# Shaping an antibody against FerE

The target is FerE from Gammaproteobacteria, possibly a single domain of the protein. Its site combines strands, loops and helices, offering an antibody Fv hydrophobic patches, accessible backbone and a few charges.

Target sequence: MTVYKISLINCMEQTDIECSDDEYIIDAAEKAGVELPYSCRAGACSTCVCLAISGTYDNSDQSFLDDEQISKGYLLACTAYPTSDVTMYTHLEKNLY

Starting Fv: VH: QVQLQESGPGLVKPSETLSLTCTVSGFSDDLLLIHWVRQAPGKGLEWLGVIISNGSAVYNTPFTSRLTISVDTSKNQFSLKLSSVTAADTAVYYCARYLYGTIYHWGQGTLVTVSS VL: EIVLTQSPDFQSVTPKEKVTITCRASQSVRNYLHWYQQKPDQSPKLLIKHVSTLLSGIPSRFSGSGSGTDFTLTINSLEAEDAATYYCQQSYSIPYTFGQGTKLEIK

The predicted pose of the binder on its target:
């Protein structure tokens, strides 16, 4: 198990959390007291969508984003595991459409 | 298609604040992520930071105390302010659009010279 | 911070020859390595993203390869218009970093 630093950036602030490679990013955020939006928590909706600008992650459990959105760096925090330190923008559901 | 144009004063005195604007036009549908990169004359490229159009910025570590990157969403104008400049800050400054995991479209750049 | 070291720093080449430029990363960047071309007095232009994906409109004589820490930009059959400075760039880790550049001149 490797623990990574995840930098979460919303419109107001940047917050760093720790997330292990076997833990979903949204779950690590909750443990650190950082509120991220969610609805289904199962990777079937866009409420938890984020945009990565650095790092790698396993997003294979998600079922909402299409290949174009994935290629742009979108991920669902509720079903993504980090595989490195990651920097991402959060609270982006409005911007997806 | 997206077009980016940097503007600002070409000459800034040492210890003052360098202030630049990037005007973005022709965007189609996506969230704008704008990177700032500079290039000292005859030198390589240096990444300064990135901002998303909803106002959150990430900075390169050496610049965190001097650099402010901001956006006016009503005008799609992105701004860079670098305080306490020295001759080492003389460079061409670029704004550029992030797309598909990389820095994709570049403005034409604007030279800023720091001299007394 | 991830340091990218290019080789060579400059090269004078004859048209139609094959040119190879290397980029070495101080630690793995997986496939988050990109190549830019910059002609004198112009902005950088993205040529190749994610190691080997050519952008639309880039001539097929350009190709990229590598993974992890060792990457190569290849120009098969150099044209006069390819005289420029070439930079690699990584987006694997913040801060983004660029190689120091490789200047190609036509002989």
């Amino acid at each position: 198990m490797t623990v990574y630093k995840i930098s979460l950036i919303n419109c107001m602030e940047q917050t760093d959390i720790e997330c292990s490679d076997d833990e979903y990013i949204i779950d690590a955020a909750e443990k650190a007291g950082v509120e991220l939006p969610y609805s289904c928590r199962a990777g079937a909706c866009s409420t938890c969508v984020c945009l990565a600008i650095s790092g790698t992650y396993d997003n294979s459990d998600q079922s909402f984003l299409d290949d174009e959105q994935i290629s742009k760096g979108y991920l669902l925090a509720c079903t993504a595991y980090p595989t490195s330190d990651v920097t991402m923008y959060t609270h982006l559901e409005k911007n997806l459409y | 298609q997206v077009q980016l144009q940097e503007s600002g004063p070409g000459l800034v005195k040492p210890s003052e604040t360098l202030s630049l604007t990037c005007t973005v036009s022709g965007f189609s549908d996506d969230l704008l992520l704008i990177h700032w990169v500079r290039q000292a004359p005859g030198k390589g490229l240096e990444w300064l930071g990135v901002i998303i159009s909803n106002g959150s910025a990430v900075y390169n570590t050496p610049f965190t105390s001097r650099l402010t990157i901001s956006v006016d969403t009503s005008k799609n104008q992105f701004s860079l302010k670098l305080s306490s400049v020295t001759a080492a800050d003389t460079a061409v400054y670029y704004c550029a659009r992030y797309l598909y995991g990389t820095i994709y479209h570049w403005g034409q750049g604007t030279l800023v010279t720091v001299s007394s | 911070e991830i340091v990218l070291t290019q080789s060579p720093d400059f090269q004078s080449v004859t048209p139609k020859e094959k040119v190879t430029i290397t980029c070495r990363a101080s630690q793995s960047v997986r496939n988050y390595l990109h190549w830019y071309q910059q002609k004198p007095d112009q902005s950088p232009k993205l040529l190749i993203k994610h190691v080997s994906t050519l952008l639309s409109g880039i001539p097929s004589r350009f190709s990229g390869s590598g993974s992890g820490t060792d990457f190569t930009l290849t120009i098969n059959s150099l044209e006069a218009e390819d005289a420029a400075t070439y930079y690699c760039q990584q987006s694997y880790s913040i801060p983004y970093t660029f190689g120091q550049g490789t200047k190609l001149e036509i002989k």

All structures and outcomes here are predictions, with no affinity measurements behind them. Numbering is sequential along each chain. Binder residues are marked heavy or light, and unmarked residues are FerE's.

## Step 1

Heavy Ile52 lies against Tyr89 and Leu92, heavy Val58 against Ile9. Light Arg30 hydrogen-bonds to Thr56, and light Tyr92 contacts Gly55, Thr56 and Ser84. What follows from heavy Ile52 to Lys, heavy Val58 to Tyr, light Arg30 to Asn and light Tyr92 to Glu?

Predicted affinity decreases sharply. No reliable complex emerges, though placing a charge against hydrophobic side chains is one plausible cost.

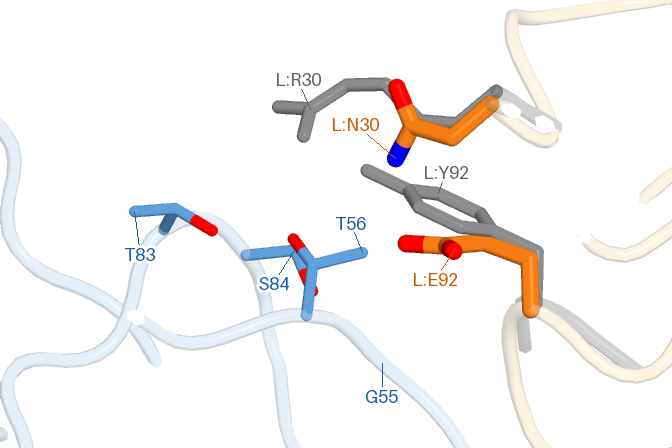
Light Tyr92 to Glu and light Arg30 to Asn, overlaid on the earlier pose near Thr56 and Ser84, with old side chains gray, new ones orange and target residues blue. In every panel, a dashed line is a polar contact in that particular model; the text follows the consensus of the predictions, so the two can differ.

## Step 2

Heavy Ala57 grazes Tyr89, while heavy Tyr100 hydrogen-bonds to Glu68 and rests on Lys72. How do heavy Ala57 to Pro and heavy Tyr100 to Arg fare alongside heavy Ile52 to Leu and light Tyr92 to Leu?

The variant is predicted to bind much more weakly than the start. Its placement is uncertain, leaving the cause open.

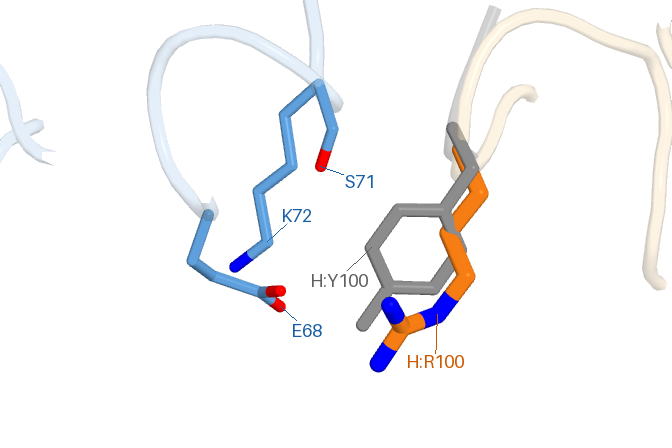
Heavy Tyr100 to Arg, overlaid on the earlier pose near Glu68, Ser71 and Lys72.

## Step 3

Heavy Val50 brushes Ile53 and Tyr89, light Tyr32 covers Thr56, and light Ser91 skims Ile53 through Gly55. What about heavy Val50 to Gly, heavy Ile52 to Val, light Tyr32 to Val and light Ser91 to Phe?

This set comes out far behind in the prediction, so the start remains the best design so far. There is no dependable pose, but the smaller side chains may leave gaps.

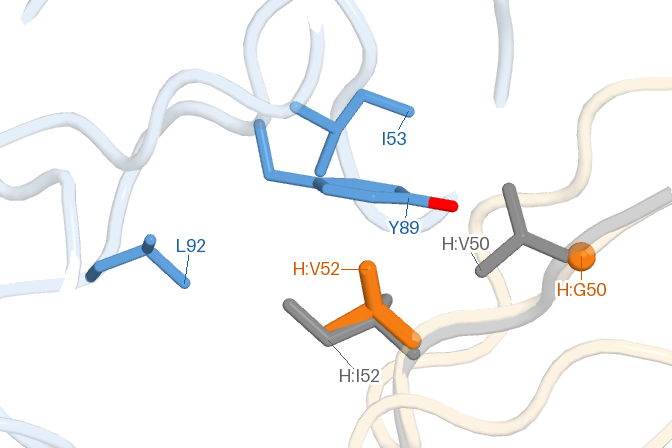
Heavy Ile52 to Val and heavy Val50 to Gly, overlaid on the earlier pose near Ile53, Tyr89 and Leu92.

## Step 4

Heavy Gly101 only grazes Ser71 and Lys72, and heavy Ile52 meets Tyr89 and Leu92. What happens with heavy Gly101 to Arg and heavy Ile52 to Leu?

Predicted affinity increases greatly, and both mutations are carried forward. Heavy Arg101 hydrogen-bonds to the backbone of Ile53 and Gly55 and lies along Ile53 and Ser54. Heavy Leu52 keeps only Tyr89, heavy Leu31 gains Tyr74, and heavy Tyr98 bonds to the Lys72 backbone. Arginine's reach and hydrogen-bond donors probably suit these backbone carbonyls, although neither mutation is tested alone.

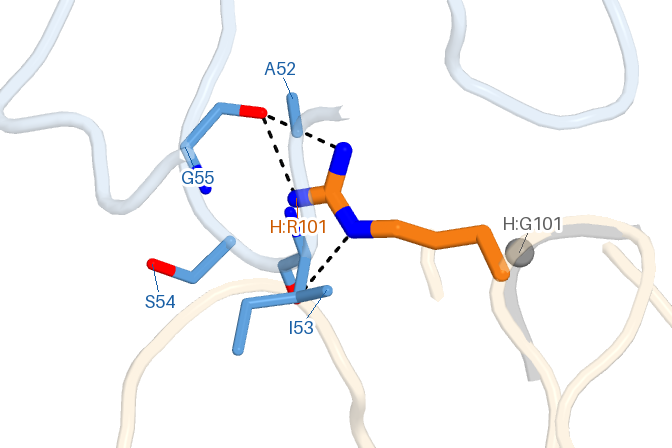
Heavy Gly101 to Arg beside Ala52, Ile53, Ser54 and Gly55.

## Step 5

Heavy Arg101 now holds Ile53 through Gly55, while light Tyr92 pairs backbones with Gly55 and covers Thr56 and Ser84. Where do heavy Arg101 to Gly and light Tyr92 to Ile lead?

They are expected to reduce affinity greatly. Glycine cannot make the arginine's bonds, and light Ile92 keeps the backbone pairing but loses Ser84. Heavy Leu52 is still present, which suggests the arginine matters, though the light mutation may contribute.

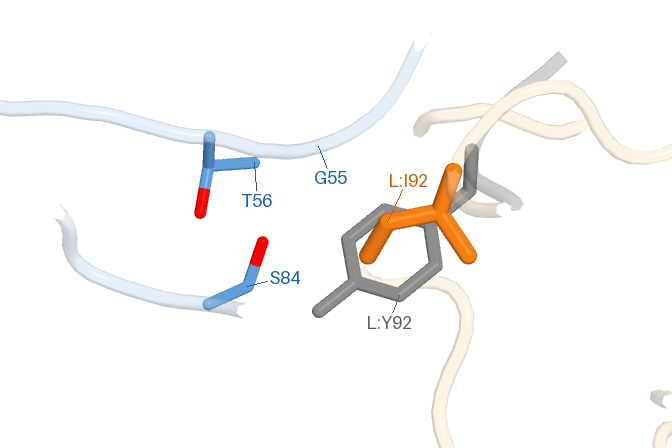
Light Tyr92 to Ile beside Gly55, Thr56 and Ser84.

## Step 6

Heavy Tyr98 rests on Ile53 and hydrogen-bonds to the backbone of Ala52 and Lys72; light Ser91 skims Ile53 and Ser54. How do heavy Tyr98 to Trp and light Ser91 to Gln compare?

The pair is predicted to bind more weakly. Tryptophan keeps the Ile53 contact but loses the bonds, probably for want of tyrosine's hydroxyl. Heavy Arg101 also stops packing against Ile53, and the glutamine adds no firm contact.

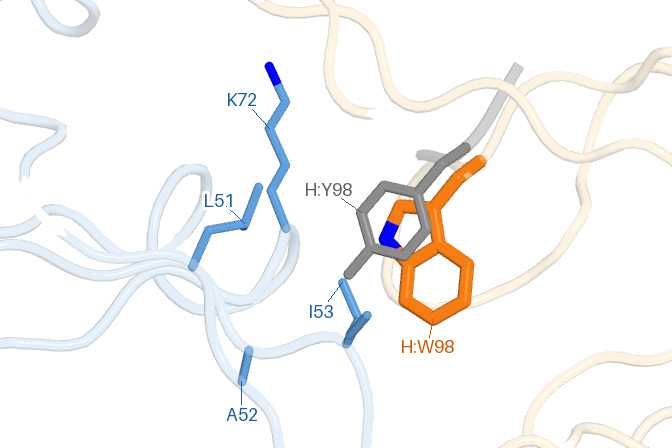
Heavy Tyr98 to Trp among Leu51, Ala52, Ile53 and Lys72.

## Step 7

Heavy Ser56 hydrogen-bonds to Tyr89 and to the backbone of Asn10 and Cys11. Heavy Tyr100 bonds to Glu68 and leans on Ser71 and Lys72. What do heavy Ser56 to Phe and heavy Tyr100 to Trp bring?

Predicted affinity decreases. Phenylalanine spreads over Ile9 and Cys11 through Gln14, and tryptophan keeps the helix packing, but the bonds to Asn10, Cys11 and Glu68 vanish, along with some contacts elsewhere. Extra surface apparently does not repay the lost hydroxyls.

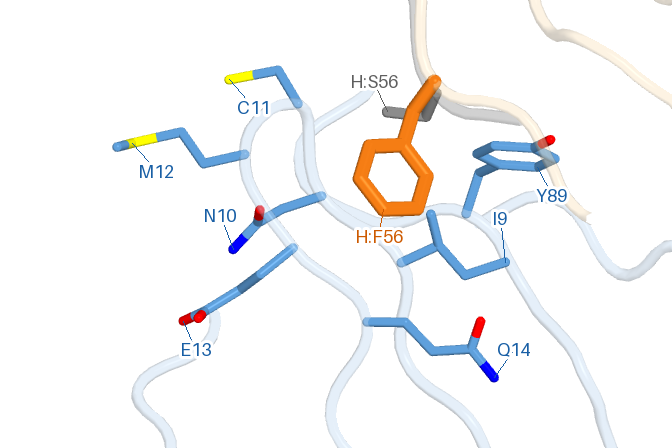
Heavy Ser56 to Phe beside Ile9 through Gln14 and Tyr89.

## Step 8

The heavy Ala57 backbone bonds to Gln14, heavy Arg101 to Ile53 and Gly55, and light Arg30 to Thr56 and Thr83; light Val51 has no lasting contact. What results from heavy Ala57 to Val, heavy Arg101 to Thr, light Arg30 to Ser and light Val51 to Ala?

The variant comes out behind in the prediction. Those bonds all disappear, although light Ile94 gains Thr87. Threonine and serine are likely too short to replace the arginines.

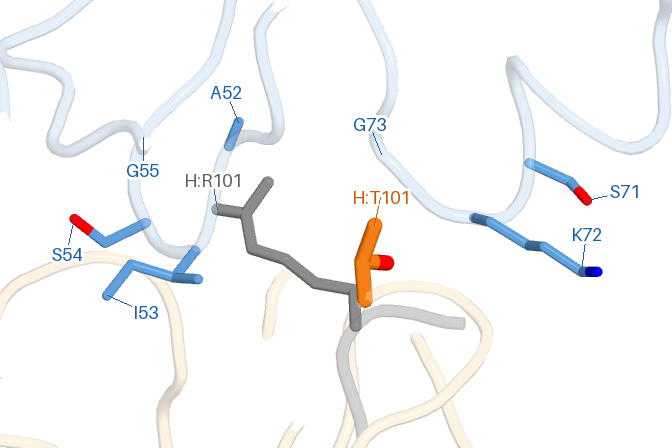
Heavy Arg101 to Thr with Ala52 through Gly55 and Ser71 through Gly73.

## Step 9

Heavy Tyr100 lies on the Glu68 helix and light Tyr92 on Thr56 and Ser84, while light Ser91 and light Ser93 brush Ser54. How do heavy Tyr100 to Arg, light Ser91 to Asp, light Tyr92 to Leu and light Ser93 to Asn fare?

Together they are expected to reduce affinity. Heavy Arg100 forms a salt bridge with Glu68 and bonds to Ser71, but lacks the ring's packing. Light Leu92 shifts onto Gly55, and the other two remain marginal. An exposed salt bridge may be poor compensation for aromatic contact.

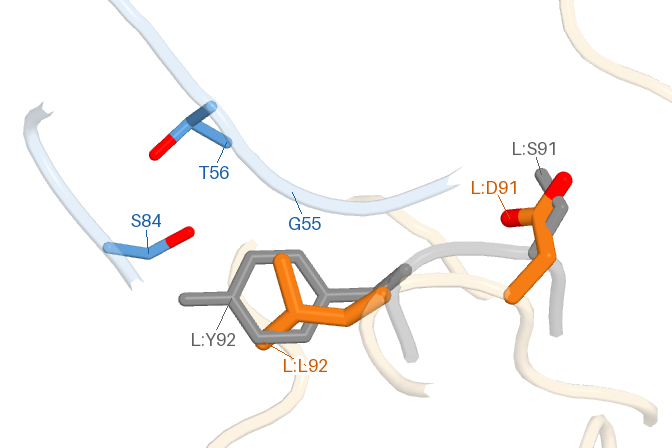
Light Tyr92 to Leu and light Ser91 to Asp near Gly55, Thr56 and Ser84.

## Step 10

Heavy Asn54 touches Cys11, heavy Ala57 bonds to Gln14, heavy Tyr100 holds the Glu68 helix, and light Tyr32 covers Thr56. What about heavy Asn54 to Leu, heavy Ala57 to Leu, heavy Tyr100 to Gln and light Tyr32 to Leu?

Predicted affinity decreases steeply. Light Leu32 settles on Gly55 and Thr56, but the new heavy residues only graze FerE, and heavy Ser56 loses its bond to Tyr89. The cost probably lies in the heavy chain.

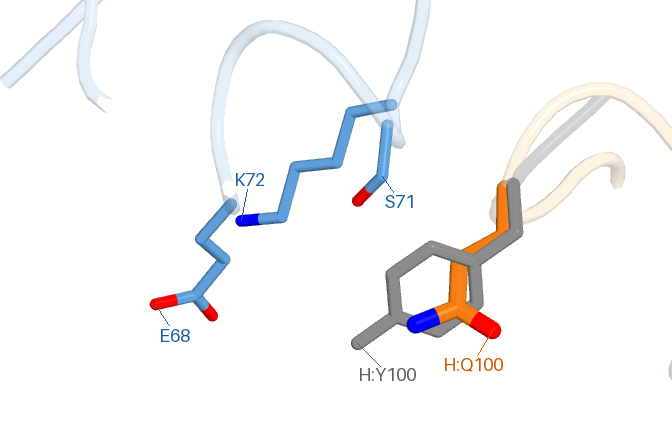
Heavy Tyr100 to Gln beside Glu68, Ser71 and Lys72.

## Step 11

Heavy Leu52 meets Tyr89, heavy Ala57 bonds to Gln14, heavy Arg101 to Ile53 and Gly55, and light Arg30 to Thr56 and Thr83. What follows from heavy Leu52 to Ile, heavy Ala57 to Pro, heavy Arg101 to Gly and light Arg30 to Leu?

This design is predicted to bind far more weakly. Heavy Ile52 regains Leu92, but all those bonds go, which likely outweighs the gain. Proline has no backbone NH, and neither glycine nor leucine has a side-chain donor.

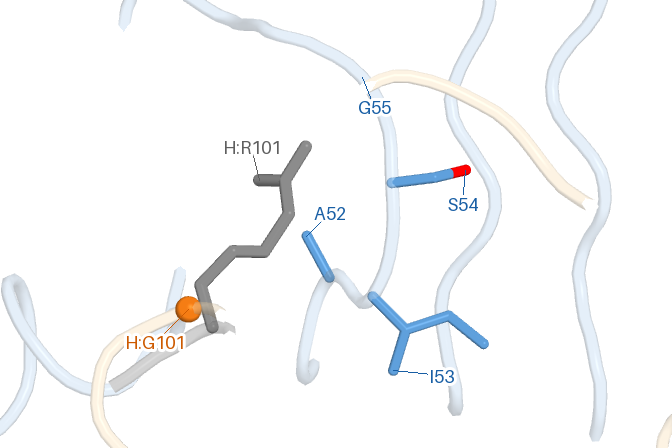
Heavy Arg101 to Gly beside Ala52, Ile53, Ser54 and Gly55.

## Step 12

Heavy Tyr98 engages Ala52, Ile53 and Lys72, and heavy Tyr100 engages Glu68, Ser71 and Lys72. What is the effect of heavy Tyr98 to Thr with heavy Tyr100 to Asn?

In the prediction, the pair comes out behind. Threonine makes no lasting contact and asparagine keeps only Ser71, although heavy Asp29 gains a salt bridge with Lys72. Polarity without tyrosine's reach seems insufficient.

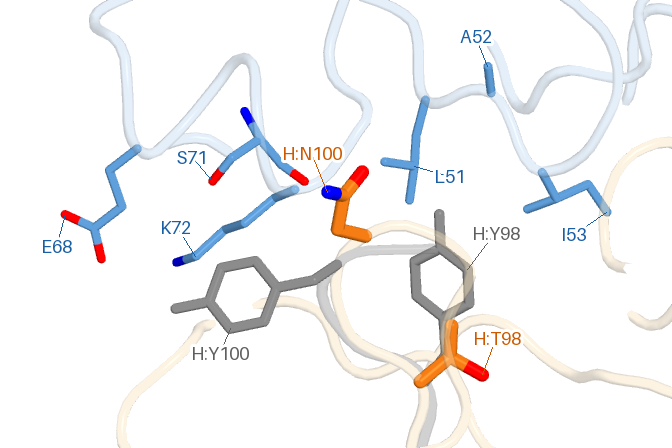
Heavy Tyr100 to Asn and heavy Tyr98 to Thr near Ala52, Ile53, Glu68, Ser71 and Lys72.

## Step 13

Heavy Leu31 nestles among Tyr74, Leu92 and Asn95. Heavy Leu52 touches Tyr89, heavy Asn54 touches Cys11, and light Ile94 rests on Ile53 and Ser54. Where do heavy Leu31 to Lys, heavy Leu52 to Met, heavy Asn54 to Lys and light Ile94 to Asn lead?

They are expected to reduce affinity severely. The complex cannot be modelled with confidence, but charged or polar groups plausibly fit these largely hydrophobic spots poorly.

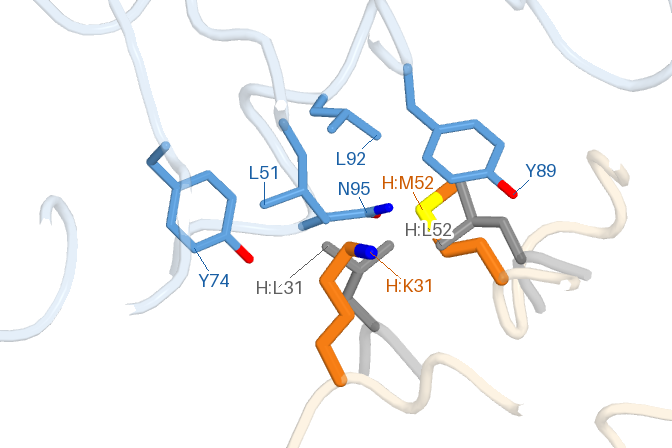
Heavy Leu31 to Lys and heavy Leu52 to Met near Leu51, Tyr74, Tyr89, Leu92 and Asn95.

## Step 14

Heavy Leu31 meets Tyr74, Leu92 and Asn95, heavy Ser56 bonds to Asn10 and Cys11, and heavy Leu99 and heavy Tyr100 lean on Lys72. How do heavy Leu31 to Phe, heavy Ser56 to Asp, heavy Leu99 to Ile and heavy Tyr100 to Leu compare?

A large decrease in predicted affinity follows. No trustworthy pose explains it, though aspartate could not replace serine as a donor to backbone carbonyls.

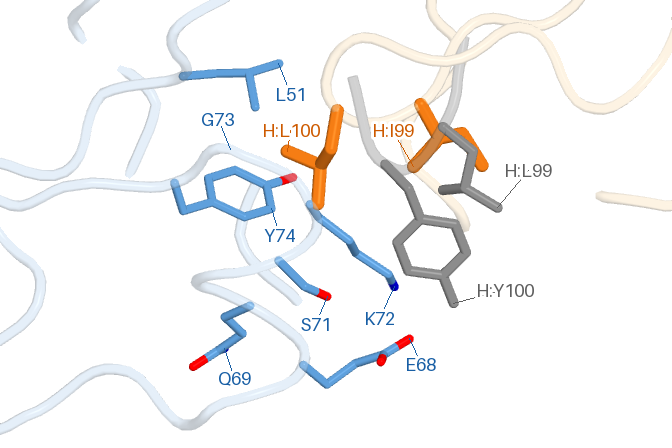
Heavy Tyr100 to Leu and heavy Leu99 to Ile, overlaid on the earlier pose near Glu68, Ser71, Lys72 and Tyr74.

## Step 15

Heavy Ile51 scarcely reaches Tyr89, while light Tyr96 hydrogen-bonds to the Ile53 backbone. What happens with heavy Ile51 to Leu and light Tyr96 to Ser?

The variant is predicted to bind much more weakly than the best design so far, still that of step 4. Its pose is unresolved. Serine is probably too short to reach Ile53, though the heavy mutation could also disturb its loop.

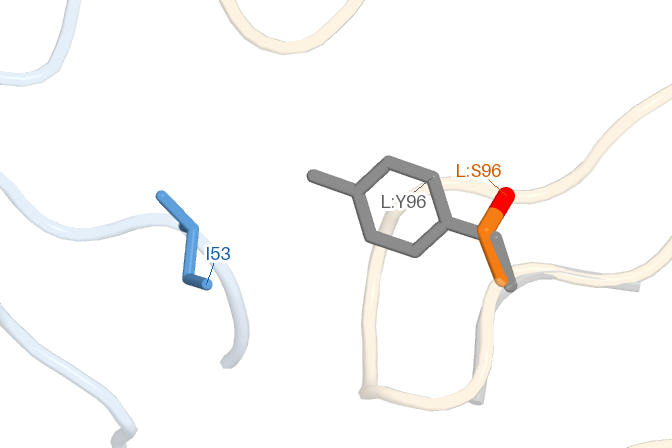
Light Tyr96 to Ser, overlaid on the earlier pose beside Ile53.

## Step 16

Heavy Asp30 and heavy Ser53 currently lack stable contacts, light Tyr32 covers Thr56, and light Ser91 skims Ile53 and Ser54. What results from heavy Asp30 to Asn, heavy Ser53 to Asp, light Tyr32 to Leu and light Ser91 to Asp?

Predicted affinity increases, and all four mutations are kept. Heavy Asn30 meets Asn95 and bonds to the Tyr97 backbone, and light Leu32 covers Gly55 and Thr56. Neither new aspartate engages firmly. Heavy Asp29 gains a salt bridge with Lys72, and heavy Tyr98 trades its backbone partners for Ile53. The asparagine's amide, a donor that aspartate lacks, may help, but its share is not isolated.

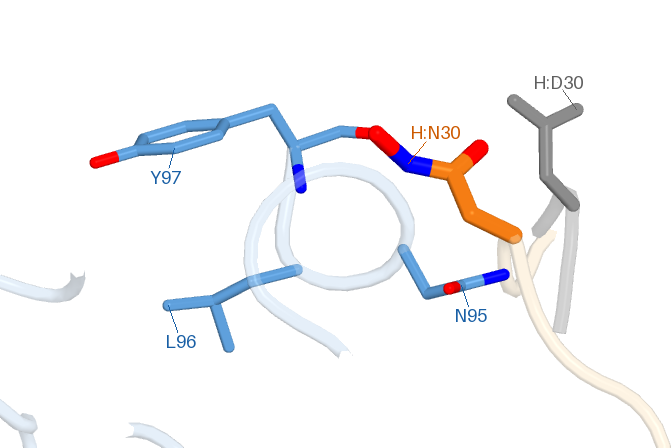
Heavy Asp30 to Asn beside Asn95, Leu96 and Tyr97.

## The resulting design

The overall best combines the mutations of steps 4 and 16. It has a confidently modelled interface and is predicted to bind far more tightly than the start.

Final Fv: VH: QVQLQESGPGLVKPSETLSLTCTVSGFSDNLLLIHWVRQAPGKGLEWLGVILDNGSAVYNTPFTSRLTISVDTSKNQFSLKLSSVTAADTAVYYCARYLYRTIYHWGQGTLVTVSS VL: EIVLTQSPDFQSVTPKEKVTITCRASQSVRNLLHWYQQKPDQSPKLLIKHVSTLLSGIPSRFSGSGSGTDFTLTINSLEAEDAATYYCQQDYSIPYTFGQGTKLEIK

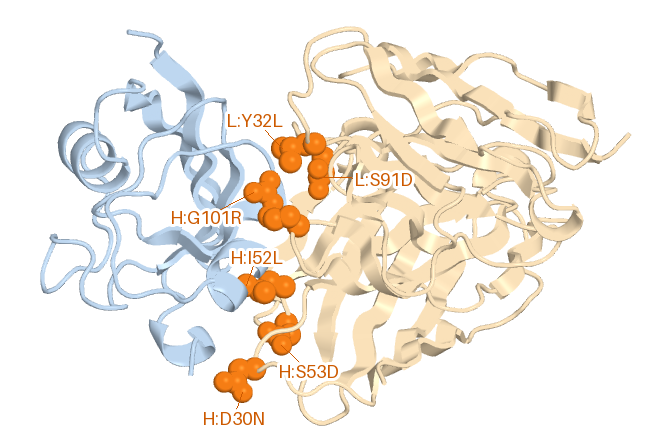
The final complex, with FerE pale blue, the binder pale orange and side chains that differ from the start as orange spheres.

## What FerE asks of a binder

The predictions favor long side chains that hydrogen-bond to the backbone around Ile53 and Gly55: heavy Tyr98, light Tyr96 and heavy Arg101, which in the final model also bonds to Tyr57. Around these, they favor tyrosine at heavy 100 on the Glu68 helix, a small hydroxyl at heavy 56 by Cys11, arginine at light 30 by Thr56, tyrosine at light 92 by Ser84, and possibly an amide at heavy 30. Aliphatic residues at heavy 31, 33, 52 and 58 cover Leu51, Leu92, Tyr89 and Ile9.

The predictions disfavor shortening those arginines and tyrosines, exchanging bonded hydroxyls for bulk, and putting charges on the hydrophobic patch. Because every step changes several residues, each preference remains an inference.